# Minibinder mutations against an Actinomycetes 8-oxo-dGTP diphosphatase

The target is 8-oxo-dGTP diphosphatase from Actinomycetes.

Target sequence: MPQTGAVPPTLPADEPDQPTADDDGPRPQAVDVVGVAIVDDLDAPQRLLAARRTEPPALAGFWELPGGKVEPGESWQEALHREIAEEIGVRIELGPIVAGPLPDLRWQLSPRHRIAVWMAQIADGEPQALDEHDEVRWLTKGTLHDVPWLEGDVPIVDAIAADW

Starting binder: SDEEIIKRHNEFFRPLRKKVKKATREEKKRILAELQANLAERKAKGKDFTPPELAYMIDTEALISNIKNKLAAQ

Predicted starting complex, target first:
Amino acid sequence: MPQTGAVPPTLPADEPDQPTADDDGPRPQAVDVVGVAIVDDLDAPQRLLAARRTEPPALAGFWELPGGKVEPGESWQEALHREIAEEIGVRIELGPIVAGPLPDLRWQLSPRHRIAVWMAQIADGEPQALDEHDEVRWLTKGTLHDVPWLEGDVPIVDAIAADW
Amino acid sequence: SDEEIIKRHNEFFRPLRKKVKKATREEKKRILAELQANLAERKAKGKDFTPPELAYMIDTEALISNIKNKLAAQ
Repeated sequence: MPQTGAVPPTLPADEPDQPTADDDGPRPQAVDVVGVAIVDDLDAPQRLLAARRTEPPALAGFWELPGGKVEPGESWQEALHREIAEEIGVRIELGPIVAGPLPDLRWQLSPRHRIAVWMAQIADGEPQALDEHDEVRWLTKGTLHDVPWLEGDVPIVDAIAADW
Repeated sequence: SDEEIIKRHNEFFRPLRKKVKKATREEKKRILAELQANLAERKAKGKDFTPPELAYMIDTEALISNIKNKLAAQ
């Protein structure tokens, strides 16, 4: 059956719905969003870890690739290691970027926001829903859409599993 | 061709990730230094990178971050 919530809001849904200069120009300096596709095995992925959001109320119950904002002085990759330790409680090994269609390899997450996404696998620990999430779940190709993804994550998830 | 570029990219990174996974602490430090030097050399070429060049630099950064994280955990 199709997912409920056909047009789920994204985390920055309360921002104006106008394209910014960074849609056509240099990458934004103030806030970059990064995410990670944690898979069972980088060489032969068959499972993807998804996380269900608890906040804000408009996004609660929707599922996403875990990640977050880059802090000042961090690289994109440093932010991923920090965010995943905080949110999921594991150490990861980053794999390749999941190249998006934008010139800087990002994906359009919402009208205002872009995300860079990397493949990863777990180096240590067992995944848990720690911060901003209340459930994590391993999905296969056949169950990939059994959860209501945030709208912006759908094309990314489809690209990751295209060759499964 | 684009297909050949992607193939060479993967042929470089896949075995290198496996090498790092099995490397001793001292080997990790040597690999880290080599990757950082390579990345610095490429960055010195400027800011107008093609998508394959950008992917190479991004994946190099990812591997650098993996190594730093492993060394910090030891």

All structures and binding outcomes here are computed predictions, and none has been measured in an experiment.

## Around the target's E93–P96 strand and D43 loop

Trial 1, K70E, is predicted to bind better than the starting design. On the binder's helix 3, K70 forms a salt bridge with target E93, whereas E70 only grazes target R91. An acid may suit that arginine's neighborhood, but the contacts don't really explain a gain. The K70E design becomes the incumbent.

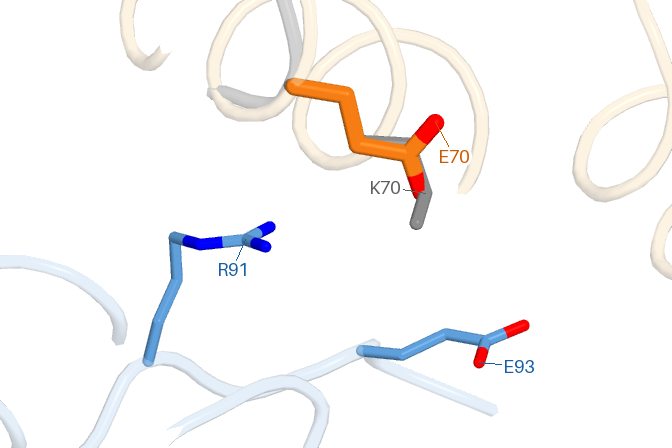
K70E beside target R91 and E93, with the old side chain gray, the new one orange and target residues blue. These views use one predicted model apiece and draw its polar contacts as dashes; the text follows the consensus of the predictions, so the two can differ.

Trial 2 combines R17L/D59I/A62Y and is predicted to bind far worse, with no reliable placement on the target. In the incumbent, R17 on helix 1 touches target G95. On helix 3, D59 rests against target P96 and hydrogen-bonds to the I97 backbone, while A62 meets target L94. Isoleucine cannot make that hydrogen bond and tyrosine may be too bulky, but the blame can't be divided. The incumbent stays.

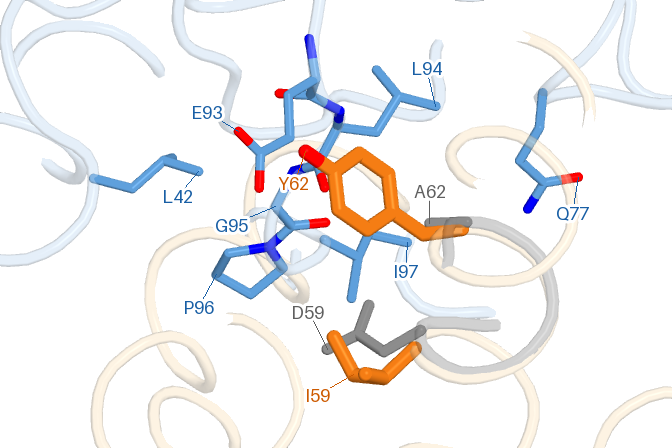
A62Y and D59I near target L94, P96 and I97, with the variant laid onto the incumbent's pose.

With R14K/R17I/L54K in trial 3, predicted affinity is far lower and the docking is uncertain, so the set is dropped. The incumbent's R14, on helix 1, pairs with target D43, and its L54, on helix 3, lies against target D104 and L105. Lysine keeps the charge at 14, but 17 loses its charge and 54 its hydrophobic side chain. Any of these changes could contribute.

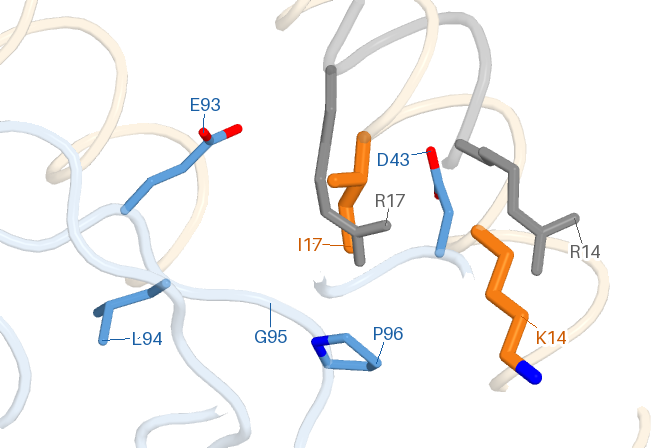
R17I and R14K near target D43 and E93–P96.

Trial 4, N10R/E53Q/N69E, is predicted to bind more tightly. R10 on helix 1 reaches target P96, where N10 has no stable contact. On helix 3, position 53 makes no lasting contact either way, and E69 stays against target H81 but loses N69's hydrogen bond to it. The unmutated binder residue R17 also leaves target G95 to touch L42 and form salt bridges with D43 and E93. That better charge pairing may explain the gain, though no single mutation can be credited. All three enter the new incumbent.

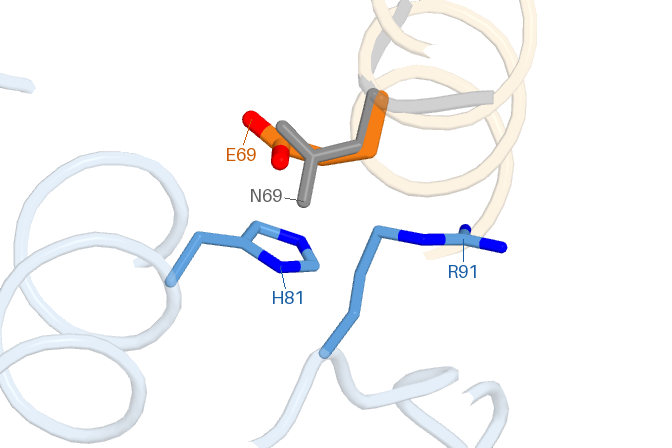
N69E beside target H81 and R91.

In trial 5, R17N alone is predicted to be severely damaging, and no dependable complex emerges. Asparagine is neutral and probably too short to span target D43 and E93 or lie along L42 as arginine does. This isolates R17 as important to the incumbent, which keeps it. Its loss may also have mattered in trials 2 and 3, although its contacts differ there.

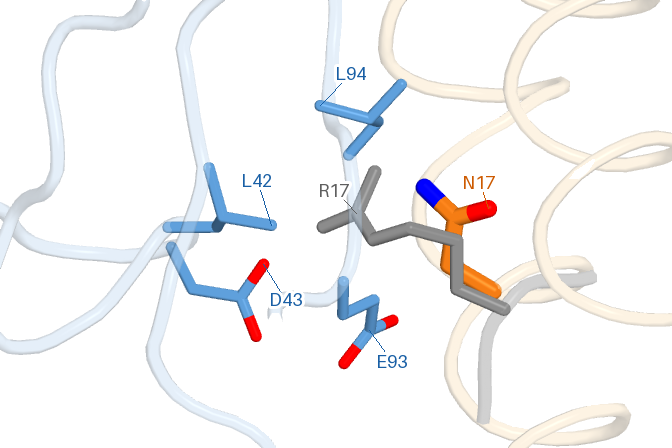
R17N near target L42, D43 and E93, with the variant overlaid on the incumbent's pose.

## The target's Q77–H81 helix and neighboring strand

S65V, trial 6, leaves predicted affinity about the same. On helix 3, S65 touches target Q77 and hydrogen-bonds to H81, while valine touches both and adds target E78. Elsewhere, the binder's I58 backbone hydrogen-bonds to target Q77, binder E61 settles against Q77, and binder N66 gains a hydrogen bond to H81. These may offset the lost hydroxyl. The incumbent retains serine.

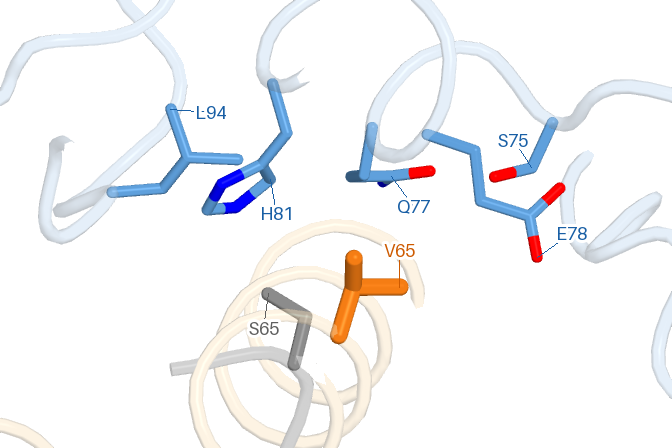
S65V among target Q77, E78 and H81.

Trial 7, K21E/P51A/A62E, is predicted to bind much more weakly, without a trustworthy pose, and is discarded. K21 on helix 1 forms a salt bridge with target E93, so glutamate would turn attraction into repulsion. A62E puts a larger, charged group where a methyl meets target L94. Both are plausible culprits, while P51 on helix 3 has only a faint contact with target L105 to lose.

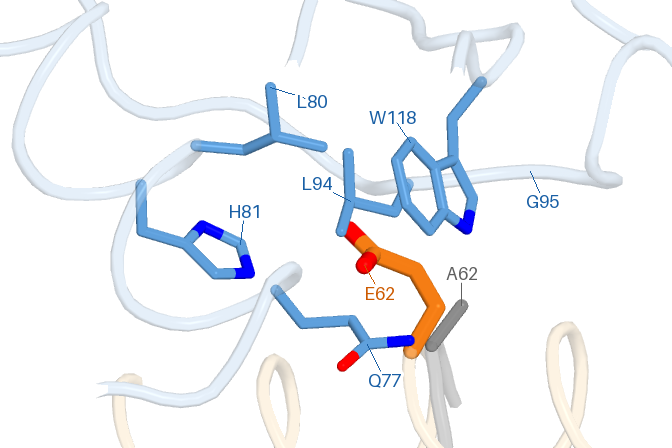
A62E near target Q77, H81, L94 and W118, with the variant placed on the incumbent's pose.

The predicted effect of K21E/D59M/E69G in trial 8 is strongly negative, and the binder finds no convincing position. The charge reversal facing target E93 recurs. Methionine also cannot replace D59's hydrogen bond to the target's I97 backbone, and glycine removes the side chain touching target H81 and may loosen helix 3. The causes can't be separated, and none of the mutations is kept.

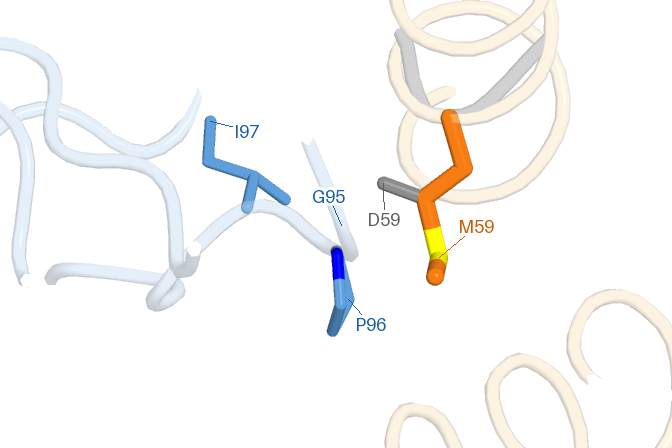
D59M beside target G95, P96 and I97, with the variant superimposed on the incumbent's pose.

Trial 9, R10N/E69N/E70K, is predicted to bind worse, so the incumbent stands. These reversions restore N69's hydrogen bond to target H81 and K70's salt bridge to target E93. However, position 10 loses target P96, and binder R17 loses its contacts with target L42, D43 and E93. Since Q53 remains, it seems insufficient by itself to sustain the earlier gains. R17's arrangement appears to depend on one or more of the reverted positions.

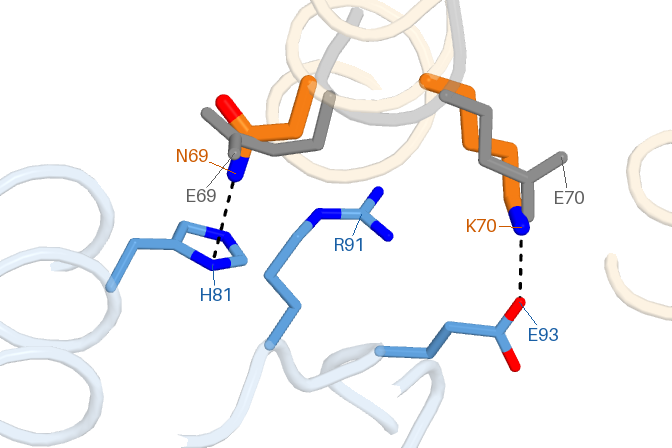
E69N and E70K near target H81, R91 and E93.

## The hydrophobic patch and polar contacts along the strand

I58L in trial 10 is predicted to be tolerated, with essentially no change. I58 on helix 3 nestles against target I97 and W118, and leucine keeps both while also reaching target W76. This greasy patch seems to accept either shape, and the incumbent keeps isoleucine.

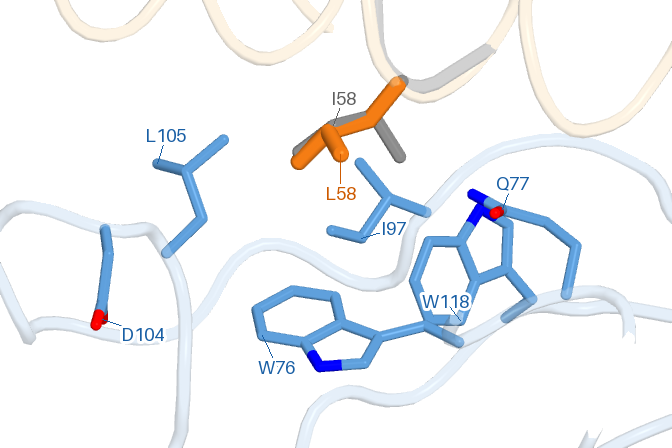
I58L against target W76, I97 and W118.

For trial 11, A55I/N66D/E69Q, predicted affinity falls sharply and the binding mode is unresolved. All three sit on helix 3. A55 just brushes target I97 and L105, where isoleucine might crowd them. N66 lies along target E93 and L94 and hydrogen-bonds to the L94 backbone; aspartate loses the amide donor and brings negative charge beside E93. E69Q is a milder change facing target H81. No cause is isolated, and the set is rejected.

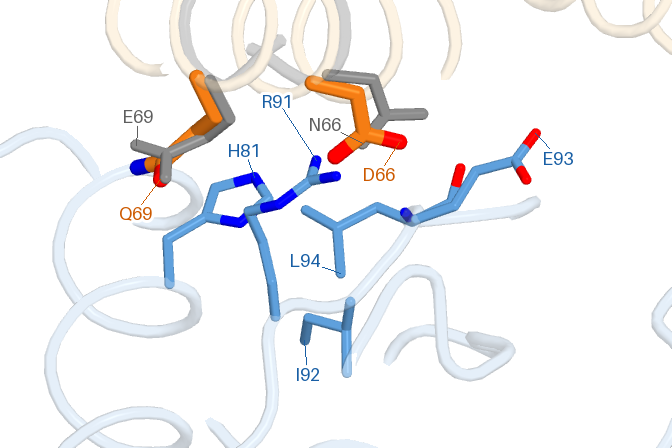
N66D and E69Q near target H81, R91, E93 and L94, with the variant laid onto the incumbent's pose.

## The target's acidic residues facing helix 1

Trial 12, K18H, is predicted to bind about as well as the incumbent and is not adopted. The helix 1 lysine's salt bridge to target D43 becomes a hydrogen bond from histidine. A full charge may be dispensable here because binder R14 and R17 also engage that aspartate.

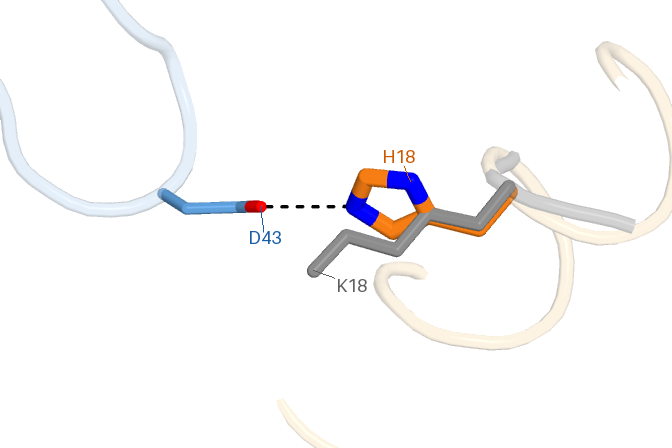
K18H beside target D43.

K7M/R17K/N66F, trial 13, is predicted to bind far worse, and the binder sits in a different pose. K7 on helix 1 forms a salt bridge with target D163, but M7 has no lasting partner. K17 pairs with target D43 and lacks arginine's contacts with L42 and E93. F66 loses the bond to the target's L94 backbone and finds no stable replacement. Lysine may be an incomplete substitute for R17, but the other mutations and the shift cloud that reading. The incumbent is unchanged.

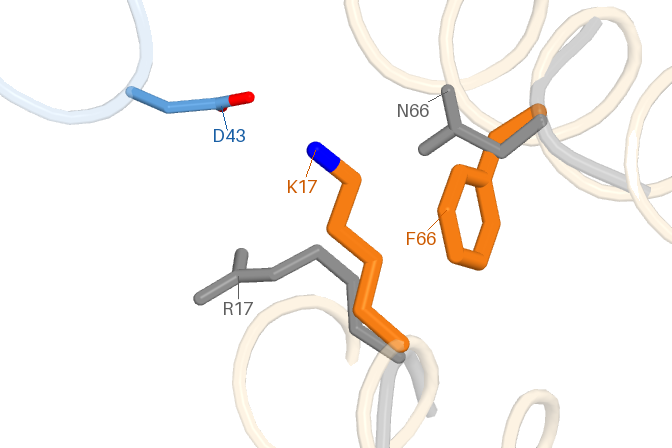
R17K and N66F with target D43, showing the old binder laid onto the new pose.

## Along the binder's helix 3

The predicted effect of E69D in trial 14 is neutral. Aspartate still touches target H81 and adds a salt bridge to target R91, perhaps too exposed to water to be worth much. E69 stays.

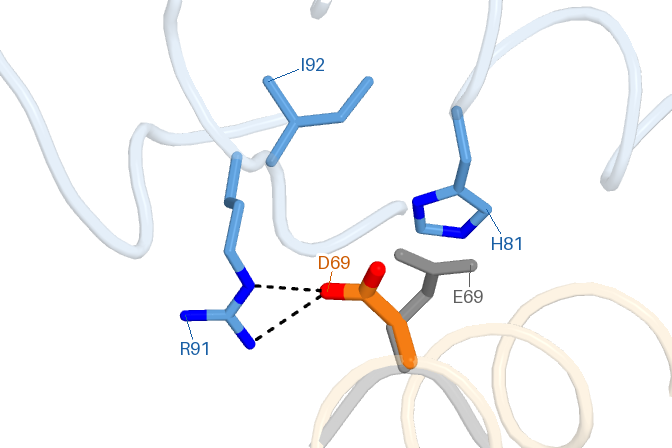
E69D near target H81, R91 and I92.

Trial 15, K28R/D59N/E69A, shows little change in predicted affinity and is not carried forward. Position 28, on helix 2, has no persistent target contact with either residue. N59 preserves both the contact with target P96 and the hydrogen bond to the I97 backbone, suggesting that hydrogen bonding matters more here than charge. A69 only skims target H81 and R91, so position 69 looks permissive, unless effects in this set cancel.

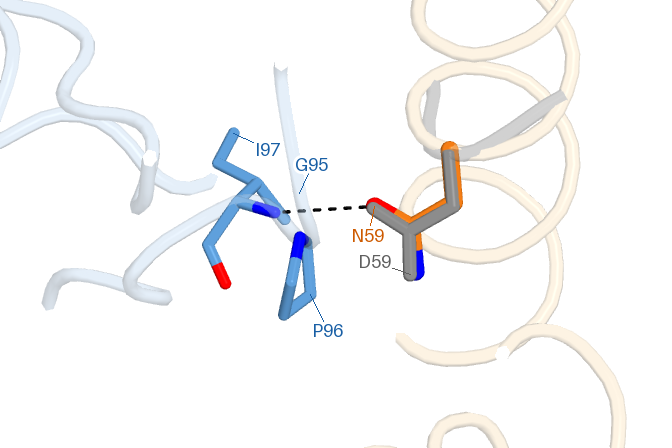
D59N beside target G95, P96 and I97.

L54V in trial 16 is predicted to be tolerated, without a gain. Valine keeps leucine's contacts with target D104 and L105, so a smaller hydrophobic side chain apparently serves at this loop. The incumbent retains L54.

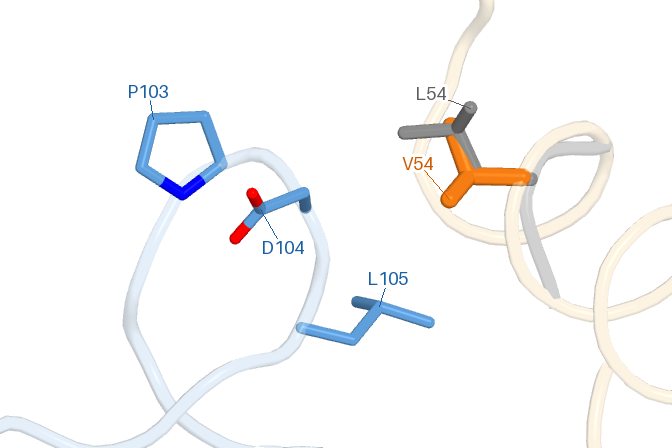
L54V against target P103, D104 and L105.

With E61D in trial 17, predicted binding is again about level. E61 on helix 3 makes only glancing contact with target Q77, and the shorter aspartate sits against it more fully. That contact seems to add little, and E61 is kept.

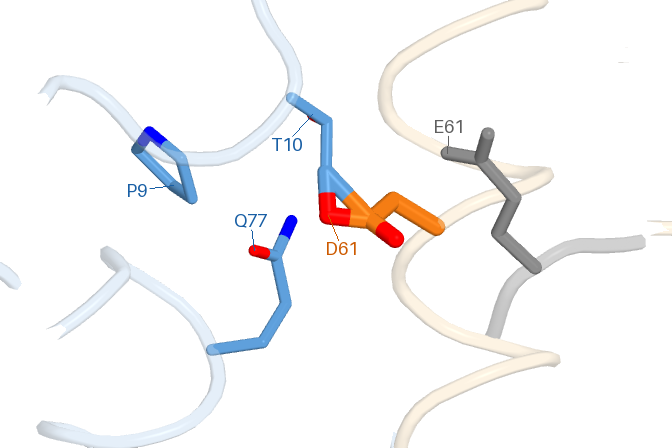
E61D near target P9, T10 and Q77.

## What the target wants from a binder

The best design overall is the incumbent from trial 4, carrying N10R/E53Q/N69E/K70E. It is predicted to bind far better than the starting design, with a confidently modelled interface.

Final binder: SDEEIIKRHREFFRPLRKKVKKATREEKKRILAELQANLAERKAKGKDFTPPQLAYMIDTEALISNIKEELAAQ

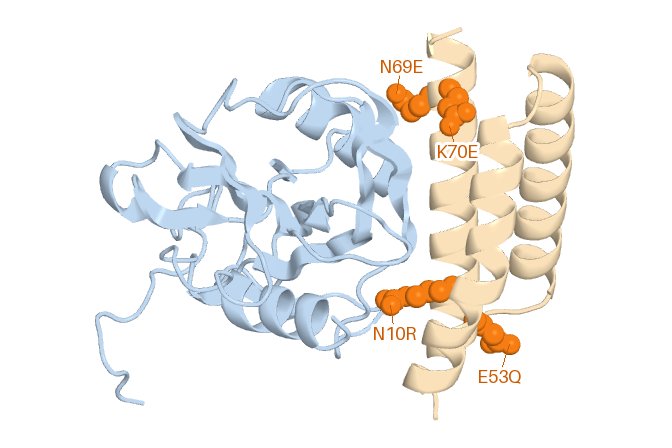
The whole final complex, with the target pale blue, the binder pale orange and side chains that differ from the start as orange spheres.

The predictions favor a positively charged face on helix 1. The clearest requirement is binder R17, which spans target D43 and E93 and touches L42. Around it, binder R14 and K18 pair with target D43, K21 with E93 and K7 with D163, while R10 rests on target P96. Of these supporting residues, only K18 is changed alone, and histidine serves about equally.

On helix 3, the predictions favor hydrophobic side chains at the nonpolar contacts: leucine or valine at 54 against target L105, and isoleucine or leucine at 58 against target I97 and W118. Hydrogen bonds to the target's backbone come from aspartate or asparagine at 59 and from N66, and the small A62 fits against target L94. Glutamate is preferred to lysine at 70 in the starting background, while 61, 65 and 69 allow some variation.

Above all, the predictions argue against giving up R17. They also caution against an acid at 21, bulk or charge at 62, a nonpolar 59, lysine at 54, isoleucine at 55 and replacing N66, though each of those warnings rests on mutations made in combination.